# Designing a nanobody against a rhodanese domain-containing protein

The target was a rhodanese domain-containing protein from unclassified Desulfobacteraceae: MFNYPMVINSAWQKIKVKKIAPKDLANLIHNETVFILDVRPLNFKKNTSFIKNSVLCPLVFLRNRYGEIPKAQRIVITDWAMKQSPAAAKFLIAKGYPVVGVLKGGIERWESEKRPLEVRKPLTKLTPLSFHNQDTAHRRAPLP

The starting nanobody, numbered sequentially along its chain: EVQLVESGGGLVQAGGSLRLSCVASGITLSSNVNAWYRQPPGNERDWVATIFGKKTDYADSVKGRFTVSRDNAKNTLYLQMNSLEPEDTATYYCWDQYETIWGQGTLVTVSS

This is the structural model for those sequences.
């Protein structure tokens, strides 16, 4: 969403965003429900490893998709190395989302500290940002 | 110790008005993003209004009826709620973005 004119808006640029160490994020996940937003690009070579239950929304799509994000849950934003997550956080705060912070050092640091990651196939399409099981929702009723 | 304490909730008839207050201690609100959220009975918490400096923003459902403001001298956030409707019934929460904390909430009940 942000370009240089949007990023230099002085009022919203002054928003302070907490940087959450991997240990603290692990504790937060263990102790409460948080929505973990991953803003890595779809074509990022290392997006196949991810924090359990995190939801991918590349930064480039966030301005068009942020309304899909649940406002009921506190949000932590991740990326690979914390280069884009602070901008995503400021955007969401300005849109009325309760952002706890960004993962300090990104998933790169999380991985270097040997914290748990799940593995997925490379993504070619965006998925829904709200959590729902994909069972038989689009399947016809079984034949007798 | 950092605290947010909401007050001013209660029972009000539809069409009525209430002013909610959120008194902060241990932090200075004037330099922070602050917001009001609400949680209707049996539903998820939802955003109501945000203030940062002189900028404000509102959920569509409350625009024109609710006004968020801040009194820096009293370190207090306000929500003026006018033309209340039964669907405004909820527990209202104050949020401080810098400390990432909620207040305890104040219940507003709007009767028809």
């Amino acid at each position: 969403m942000f370009n240089y004119p949007m990023v230099i808006n002085s009022a919203w640029q002054k928003i302070k965003v907490k940087k959450i160490a991997p240990k603290d994020l692990a504790n937060l996940i263990h102790n409460e429900t948080v929505f973990i937003l991953d803003v890595r690009p779809l074509n990022f070579k290392k997006n196949t490893s991810f924090i359990k239950n995190s939801v991918l929304c590349p930064l480039v799509f966030l301005r068009n998709r942020y309304g899909e994000i649940p406002k009921a849950q506190r949000i932590v934003i991740t990326d690979w190395a914390m280069k884009q997550s602070p901008a995503a956080a400021k955007f969401l705060i300005a849109k009325g989302y309760p952002v706890v912070g960004v993962l300090k050092g990104g998933i790169e640091r999380w991985e270097s500290e040997k914290r748990p990651l799940e593995v997925r196939k490379p993504l070619t399409k965006l998925t829904p940002l709200s959590f729902h099981n994909q069972d038989t929702a689009h399947r016809r009723a079984p034949l007798p | 110790e950092v605290q947010l304490v909401e007050s001013g909730g209660g029972l009000v008839q539809a069409g009525g008005s209430l002013r909610l207050s959120c008194v902060a201690s241990g932090i200075t609100l004037s330099s922070n993003v602050n917001a009001w959220y609400r949680q209707p009975p049996g539903n998820e918490r939802d955003w109501v209004a945000t203030i940062f400096g002189k900028k404000t923003d509102y959920a569509d459902s409350v625009k024109g009826r609710f006004t968020v403001s801040r009194d820096n001298a009293k370190n207090t956030l306000y929500l003026q709620m006018n033309s209340l409707e039964p669907e405004d019934t909820a527990t209202y929460y104050c949020w401080d973005q810098y400390e990432t904390i909620w207040g305890q909430g104040t219940l507003v009940t709007v009767s028809s």

Every structure and every change in binding described here came from computation, not from measurement.

1. F52I with T100V was predicted to bind far more weakly than the starting sequence. In CDR2, F52 had rested against target A11, W12, K14 and I15. In CDR3, T100 had hydrogen-bonded to target K18 and the backbone of R74, and touched target V100. The substitutions removed an aromatic ring and a hydroxyl group, but the new complex could not be modelled reliably enough to show which loss mattered.

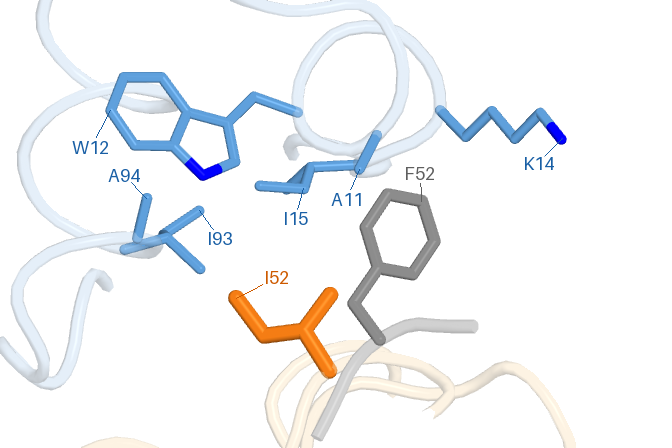
F52I near target A11, W12, K14 and I15, with the old side chain gray, the new one orange and target residues blue, as in the other close-ups. These views use one predicted model apiece and draw its polar contacts as dashes; the text counts only contacts that most of the models share.

2. V33W with K55A came out far behind in the prediction. V33, in CDR1, had sat against target I15 and I93, while K55, in CDR2, lay along target A11 and W12. No dependable pose emerged. Tryptophan may have been too large for the valine's place, or alanine too short to cover the target's W12.

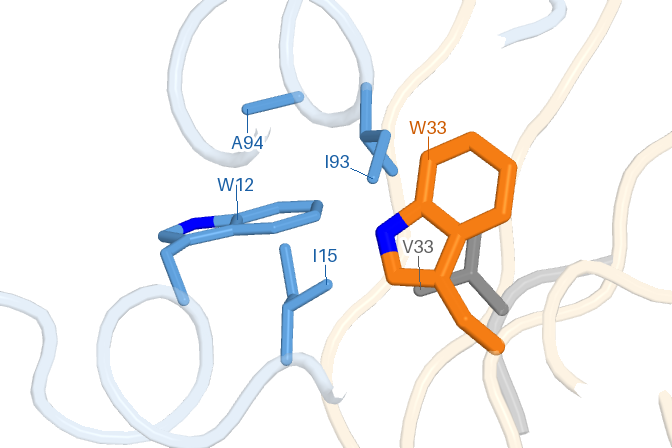
V33W beside target W12, I15, I93 and A94.

3. F52I with Y98W was inferior by the score. The nanobody again gave up the ring that met target A11, W12, K14 and I15, this time while enlarging a CDR3 residue that had only grazed target K18. Its placement was again uncertain. Sharing F52I with design 1 cast suspicion on that substitution, although it was never tested alone.

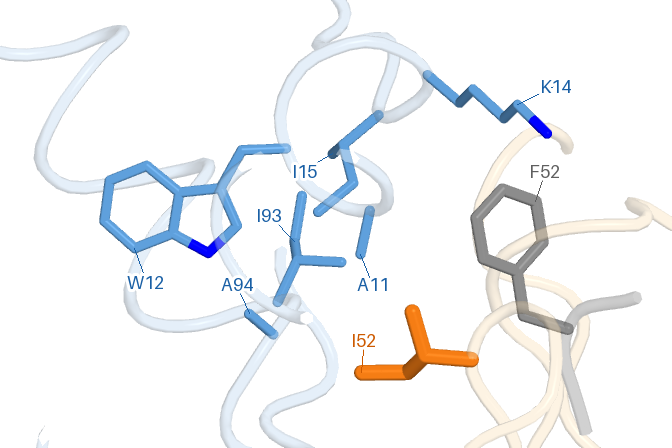
F52I among target A11, W12, K14, I15, I93 and A94.

4. Q97L with T100Y was predicted to impair binding. In CDR3, leucine kept the glutamine's contact with target I93 but could not reproduce its hydrogen bond to the backbone of target V99. The tyrosine spread over target R74, P98, V99 and V100 and bonded to the P98 backbone, while the threonine's bonds to K18 and R74 disappeared. Broader contact may not have made up for the lost polar interactions.

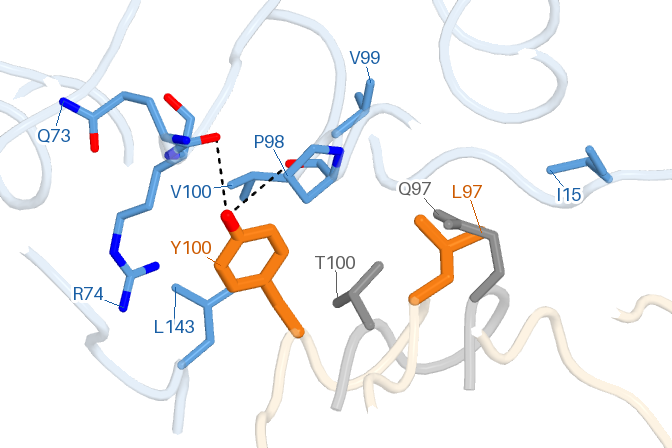
T100Y and Q97L with target R74, P98, V99 and V100.

5. F52W with Y98H fell far behind in the prediction, and no trustworthy pose was found. Both positions kept a ring: a larger one where F52 had met target A11, W12, K14 and I15, and a smaller one near target K18. If position 52 was responsible, aromatic character alone was not enough, and the size of the ring also mattered.

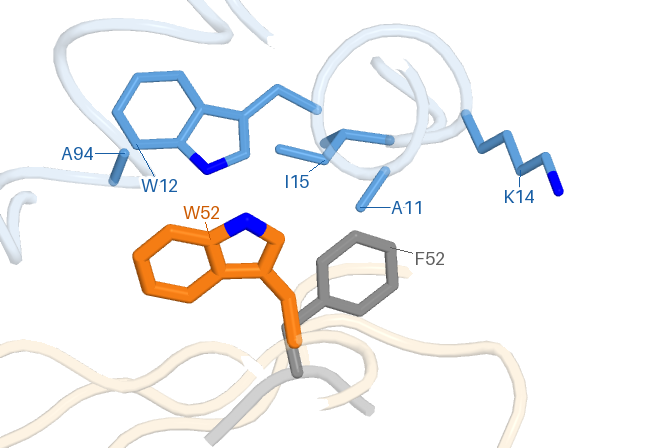
F52W next to target A11, W12, K14 and I15.

6. S31K with Y98W was predicted to bind more tightly, and this design became the parent sequence. Where Y98 had only brushed target K18, W98 lay against both K16 and K18 and made a backbone hydrogen bond to K18. A broad indole ring suits the hydrocarbon stems of lysine side chains. Position 31, in CDR1, made no stable contact before or after, so the tryptophan was the likelier source of the gain, though the two were not separated. Its presence here also strengthened the case against F52I in design 3.

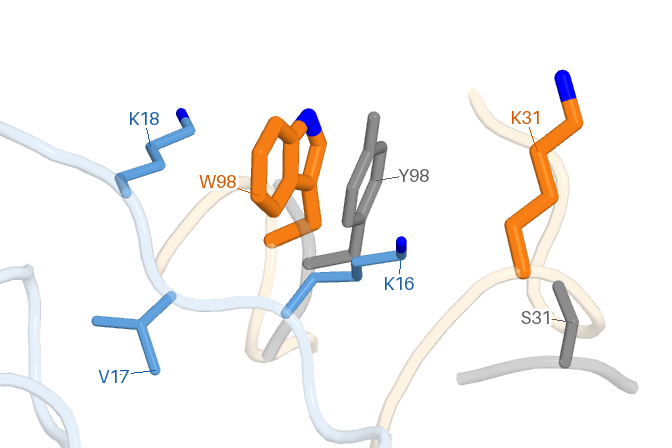
Y98W and S31K, shown with target K16, V17 and K18.

7. K55R with Q97L was inferior to the new parent sequence by the score. Arginine preserved the lysine's charge and its contacts with target A11 and W12. Leucine, as in design 4, stayed against target I93 but lost the bond to the V99 backbone. That bond was the clearest visible loss, and so a plausible contributor.

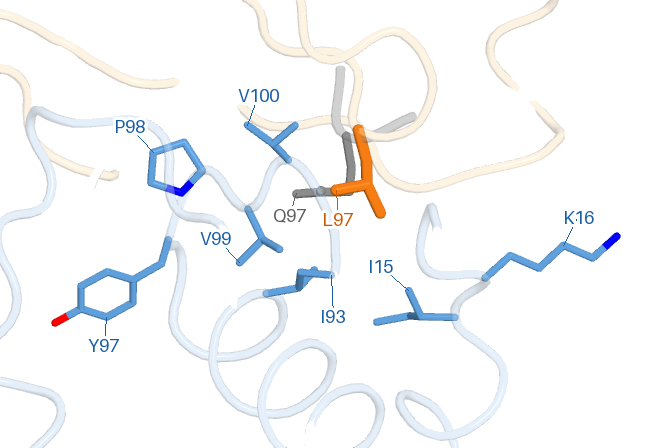
Q97L near target I15, I93 and V99.

8. K55S with Q97R was predicted to impair binding severely. The short serine replaced a long chain that had lain on target A11 and W12. Arginine put a bulky positive group where glutamine had met target I93 and V99, not far from the target's K16 and K18. Lost packing, crowding or repulsion could each have contributed, but the model was too uncertain to distinguish them.

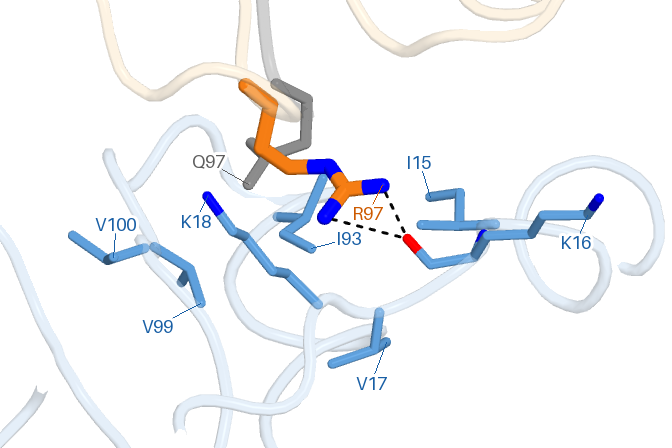
Q97R with target K16, K18, I93 and V99.

9. N32D with T100N came out well behind the parent sequence. N32, in CDR1, had lightly touched target K16, and aspartate made no lasting contact despite its complementary charge. T100, which in this parent packed only against target V100, gave way to an asparagine that merely skimmed R74 and V100. The nanobody's W98 gained contact with target V17, but its framework residue Y37 stopped packing against target P98. Those looser contacts may have contributed to the drop.

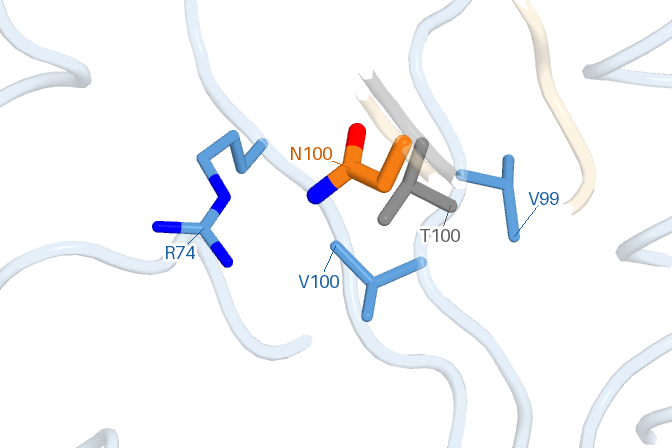
T100N beside target R74, V99 and V100.

10. T56L with Q97G was predicted to bind much more weakly. Position 56, in CDR2, stayed at the fringe of target W12 with either side chain. Glycine at 97 lost both the packing against target I93 and the hydrogen bond to V99, leaving only a faint touch on the latter. Removing that side chain, and perhaps making CDR3 more flexible, was the more likely cause.

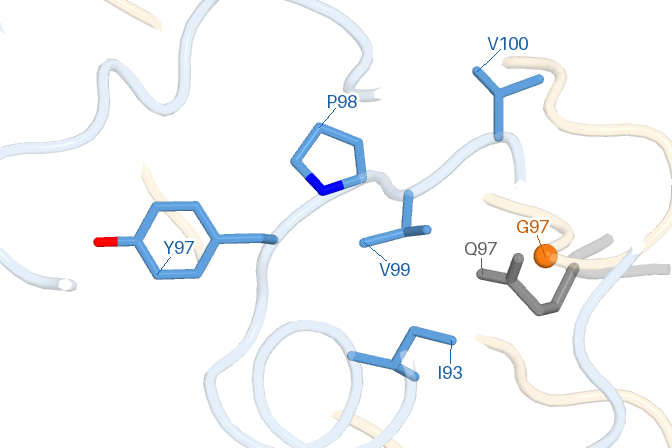
Q97G near target I93 and V99.

11. N32R with T100V was inferior by the score. Arginine lost the asparagine's slight contact with target K16, a neighbor of like charge. The new valine touched target R74 as well as target V100, and W98 reached target V17. However, the nanobody's Y37 lost its packing on target P98, and Q97 lost its bond to target V99. Local gains could evidently come with losses at residues that had not been changed.

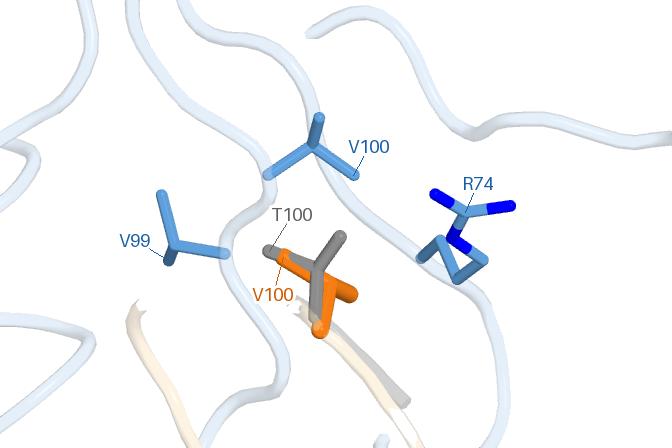
T100V with target R74, V99 and V100.

12. F52L with W98S was predicted to weaken binding greatly. It removed two aromatic rings together: F52, which in the parent sequence covered target W12, K14 and I15, and W98, which covered K16 and K18. Smaller side chains would be expected to cover less of both patches, although no reliable structure was obtained to confirm it.

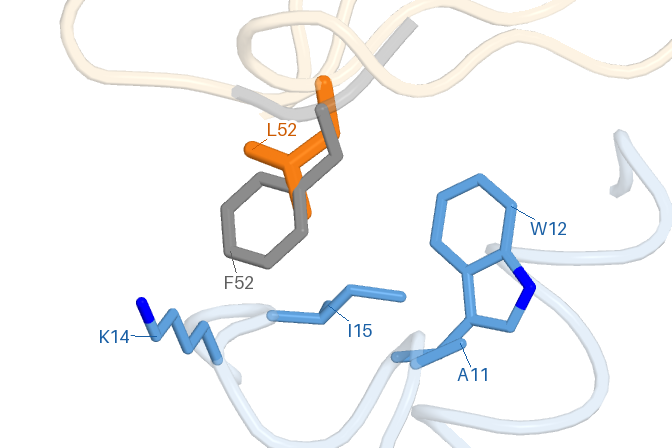
F52L beside target A11, W12, K14 and I15.

13. T50V with F52Y was far inferior by the score. In CDR2, T50 had contacted target W12, whereas valine met G96. Tyrosine kept target W12 and I15, lost K14, and added A11 and A94. The nanobody's D57 also formed a salt bridge with target K95. These contacts did not readily explain so large a drop, though they suggested that CDR2 had settled differently.

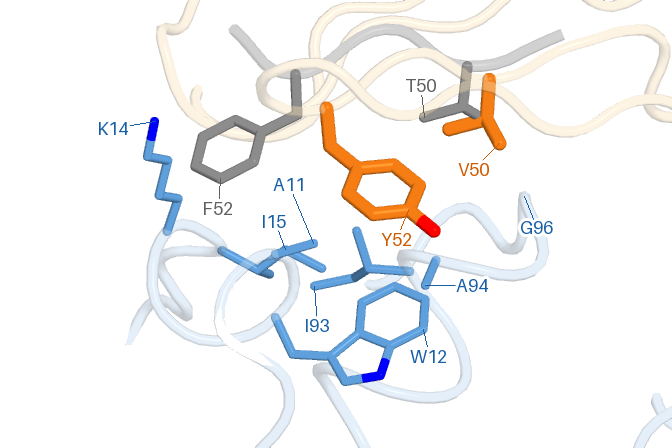
F52Y and T50V among target A11, W12, K14, I15, A94 and G96.

14. D57N with Q97M came out about level in the prediction and was not carried forward. D57, in CDR2, had only skirted target W12 and A94, while asparagine packed against W12 and bonded to the A94 backbone. Methionine lost the glutamine's bond to target V99 but touched I15 as well as I93. Framework residues W47 and W102 gained contacts with target K95 and L143, respectively. The V99 bond therefore seemed dispensable when other contacts compensated.

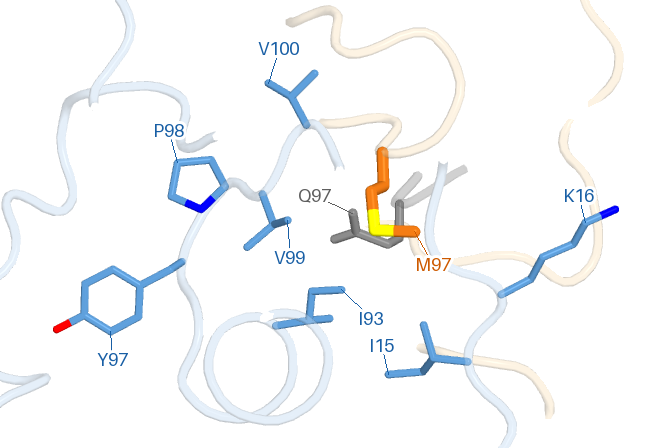
Q97M with target I15, I93 and V99.

15. T50R with T56K was predicted to bind far more weakly. Arginine kept the contact with target W12, extended to A94 and K95, and bonded to the A94 backbone. Lysine at 56 lost the threonine's marginal contact with W12, while the nanobody's V33 gained one. The mostly added contacts did not account for the result. One possibility was the cost of bringing more positive charge toward target K95.

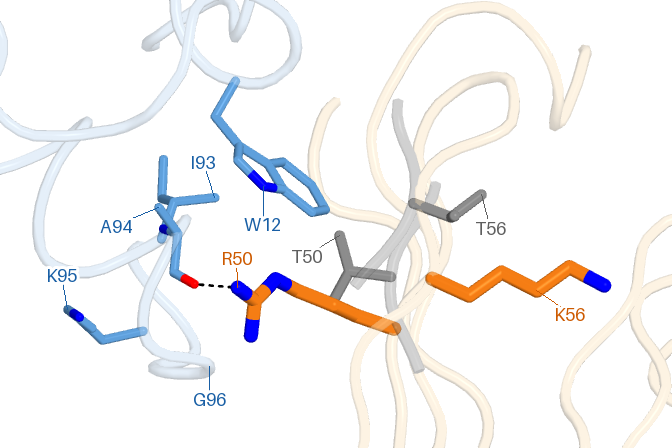
T50R and T56K, shown with target W12, A94 and K95.

16. Q97I with W98E came out far behind, with no credible pose. Isoleucine lacked the amide that had bonded to target V99, and glutamate replaced the ring that had covered target K16 and K18. A negative charge might seem a natural partner for two lysines, but it did not rescue this pair. Their stems may have been better served by a broad, flat surface.

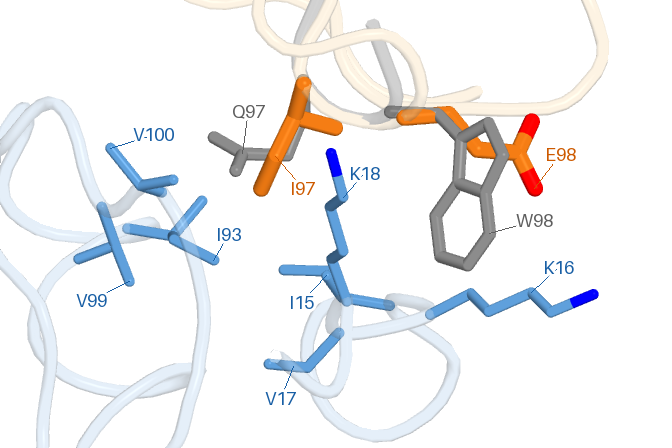
Q97I and W98E with target K16, K18, I93 and V99.

17. K54Q with T100D was predicted to improve binding, and this design became the parent sequence. Aspartate kept the contact with target V100 and added packing and a salt bridge with target R74. Position 54, in CDR2, had no stable contact in either form. W98 also reached target V17, but it had done so in the weaker designs 9 and 11 too. The salt bridge, which tyrosine, asparagine and valine could not make, was the most plausible explanation. Removing a lysine may also have helped against this positively charged surface.

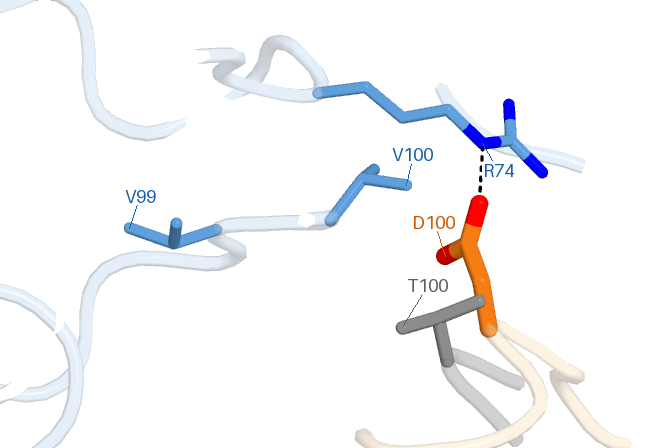
T100D next to target R74, V99 and V100.

18. K55F with W98Y was predicted to impair binding sharply. Phenylalanine touched target A11 but lost the lysine's contact with W12. Tyrosine retained the tryptophan's contacts with target K16, V17 and K18, including the backbone bond, although its ring was smaller. The nanobody's W47 gained contact with target K71, while N32 lost the packing and backbone hydrogen bond it had made with target K16 in design 17. The losses at W12 and K16 could both have mattered.

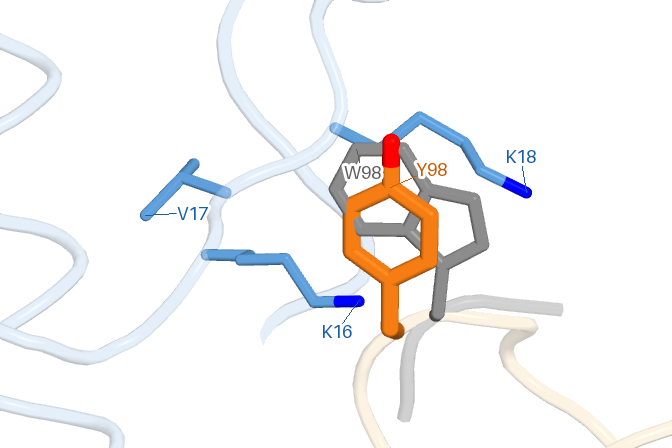
W98Y beside target K16, V17 and K18.

Design 17 was the best overall, carrying S31K, K54Q, Y98W and T100D. It was predicted to bind far more tightly than the starting nanobody, with moderate confidence in the modelled interface.

The final sequence: EVQLVESGGGLVQAGGSLRLSCVASGITLSKNVNAWYRQPPGNERDWVATIFGQKTDYADSVKGRFTVSRDNAKNTLYLQMNSLEPEDTATYYCWDQWEDIWGQGTLVTVSS

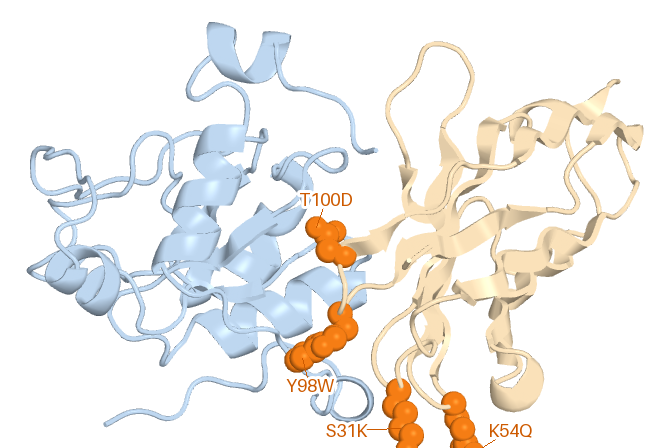
The final complex, with the target pale blue, the nanobody pale orange and the side chains that differ from the start as orange spheres.

Because substitutions came in pairs, the preferences at single positions remained inferences. In CDR3, the predictions favored tryptophan at 98 across target K16, V17 and K18, and a short acidic side chain at 100 facing target R74. At 97 they favored glutamine, which both packed against target I93 and bonded to the V99 backbone. Methionine, paired with D57N, was the only alternative that held level.

In the other loops, they favored keeping phenylalanine at 52 against target W12, K14 and I15, with threonine at 50 and the long lysine at 55 also meeting W12. They likewise favored the small hydrophobic V33 against target I15 and I93, and the neutral, polar N32 beside target K16. The nanobody's Y37, W47, W95 and W102, none of them varied, supplied aromatic surfaces around target G96 and P98, and its E44 paired with target R140.

The predictions weighed against resizing the ring at 52, shrinking 98, adding bulk at 33, or putting charge at 32 or 50. They also disfavored glycine, arginine or branched hydrophobic residues at 97, and gave no support to adding contacts at the expense of those already holding the interface together.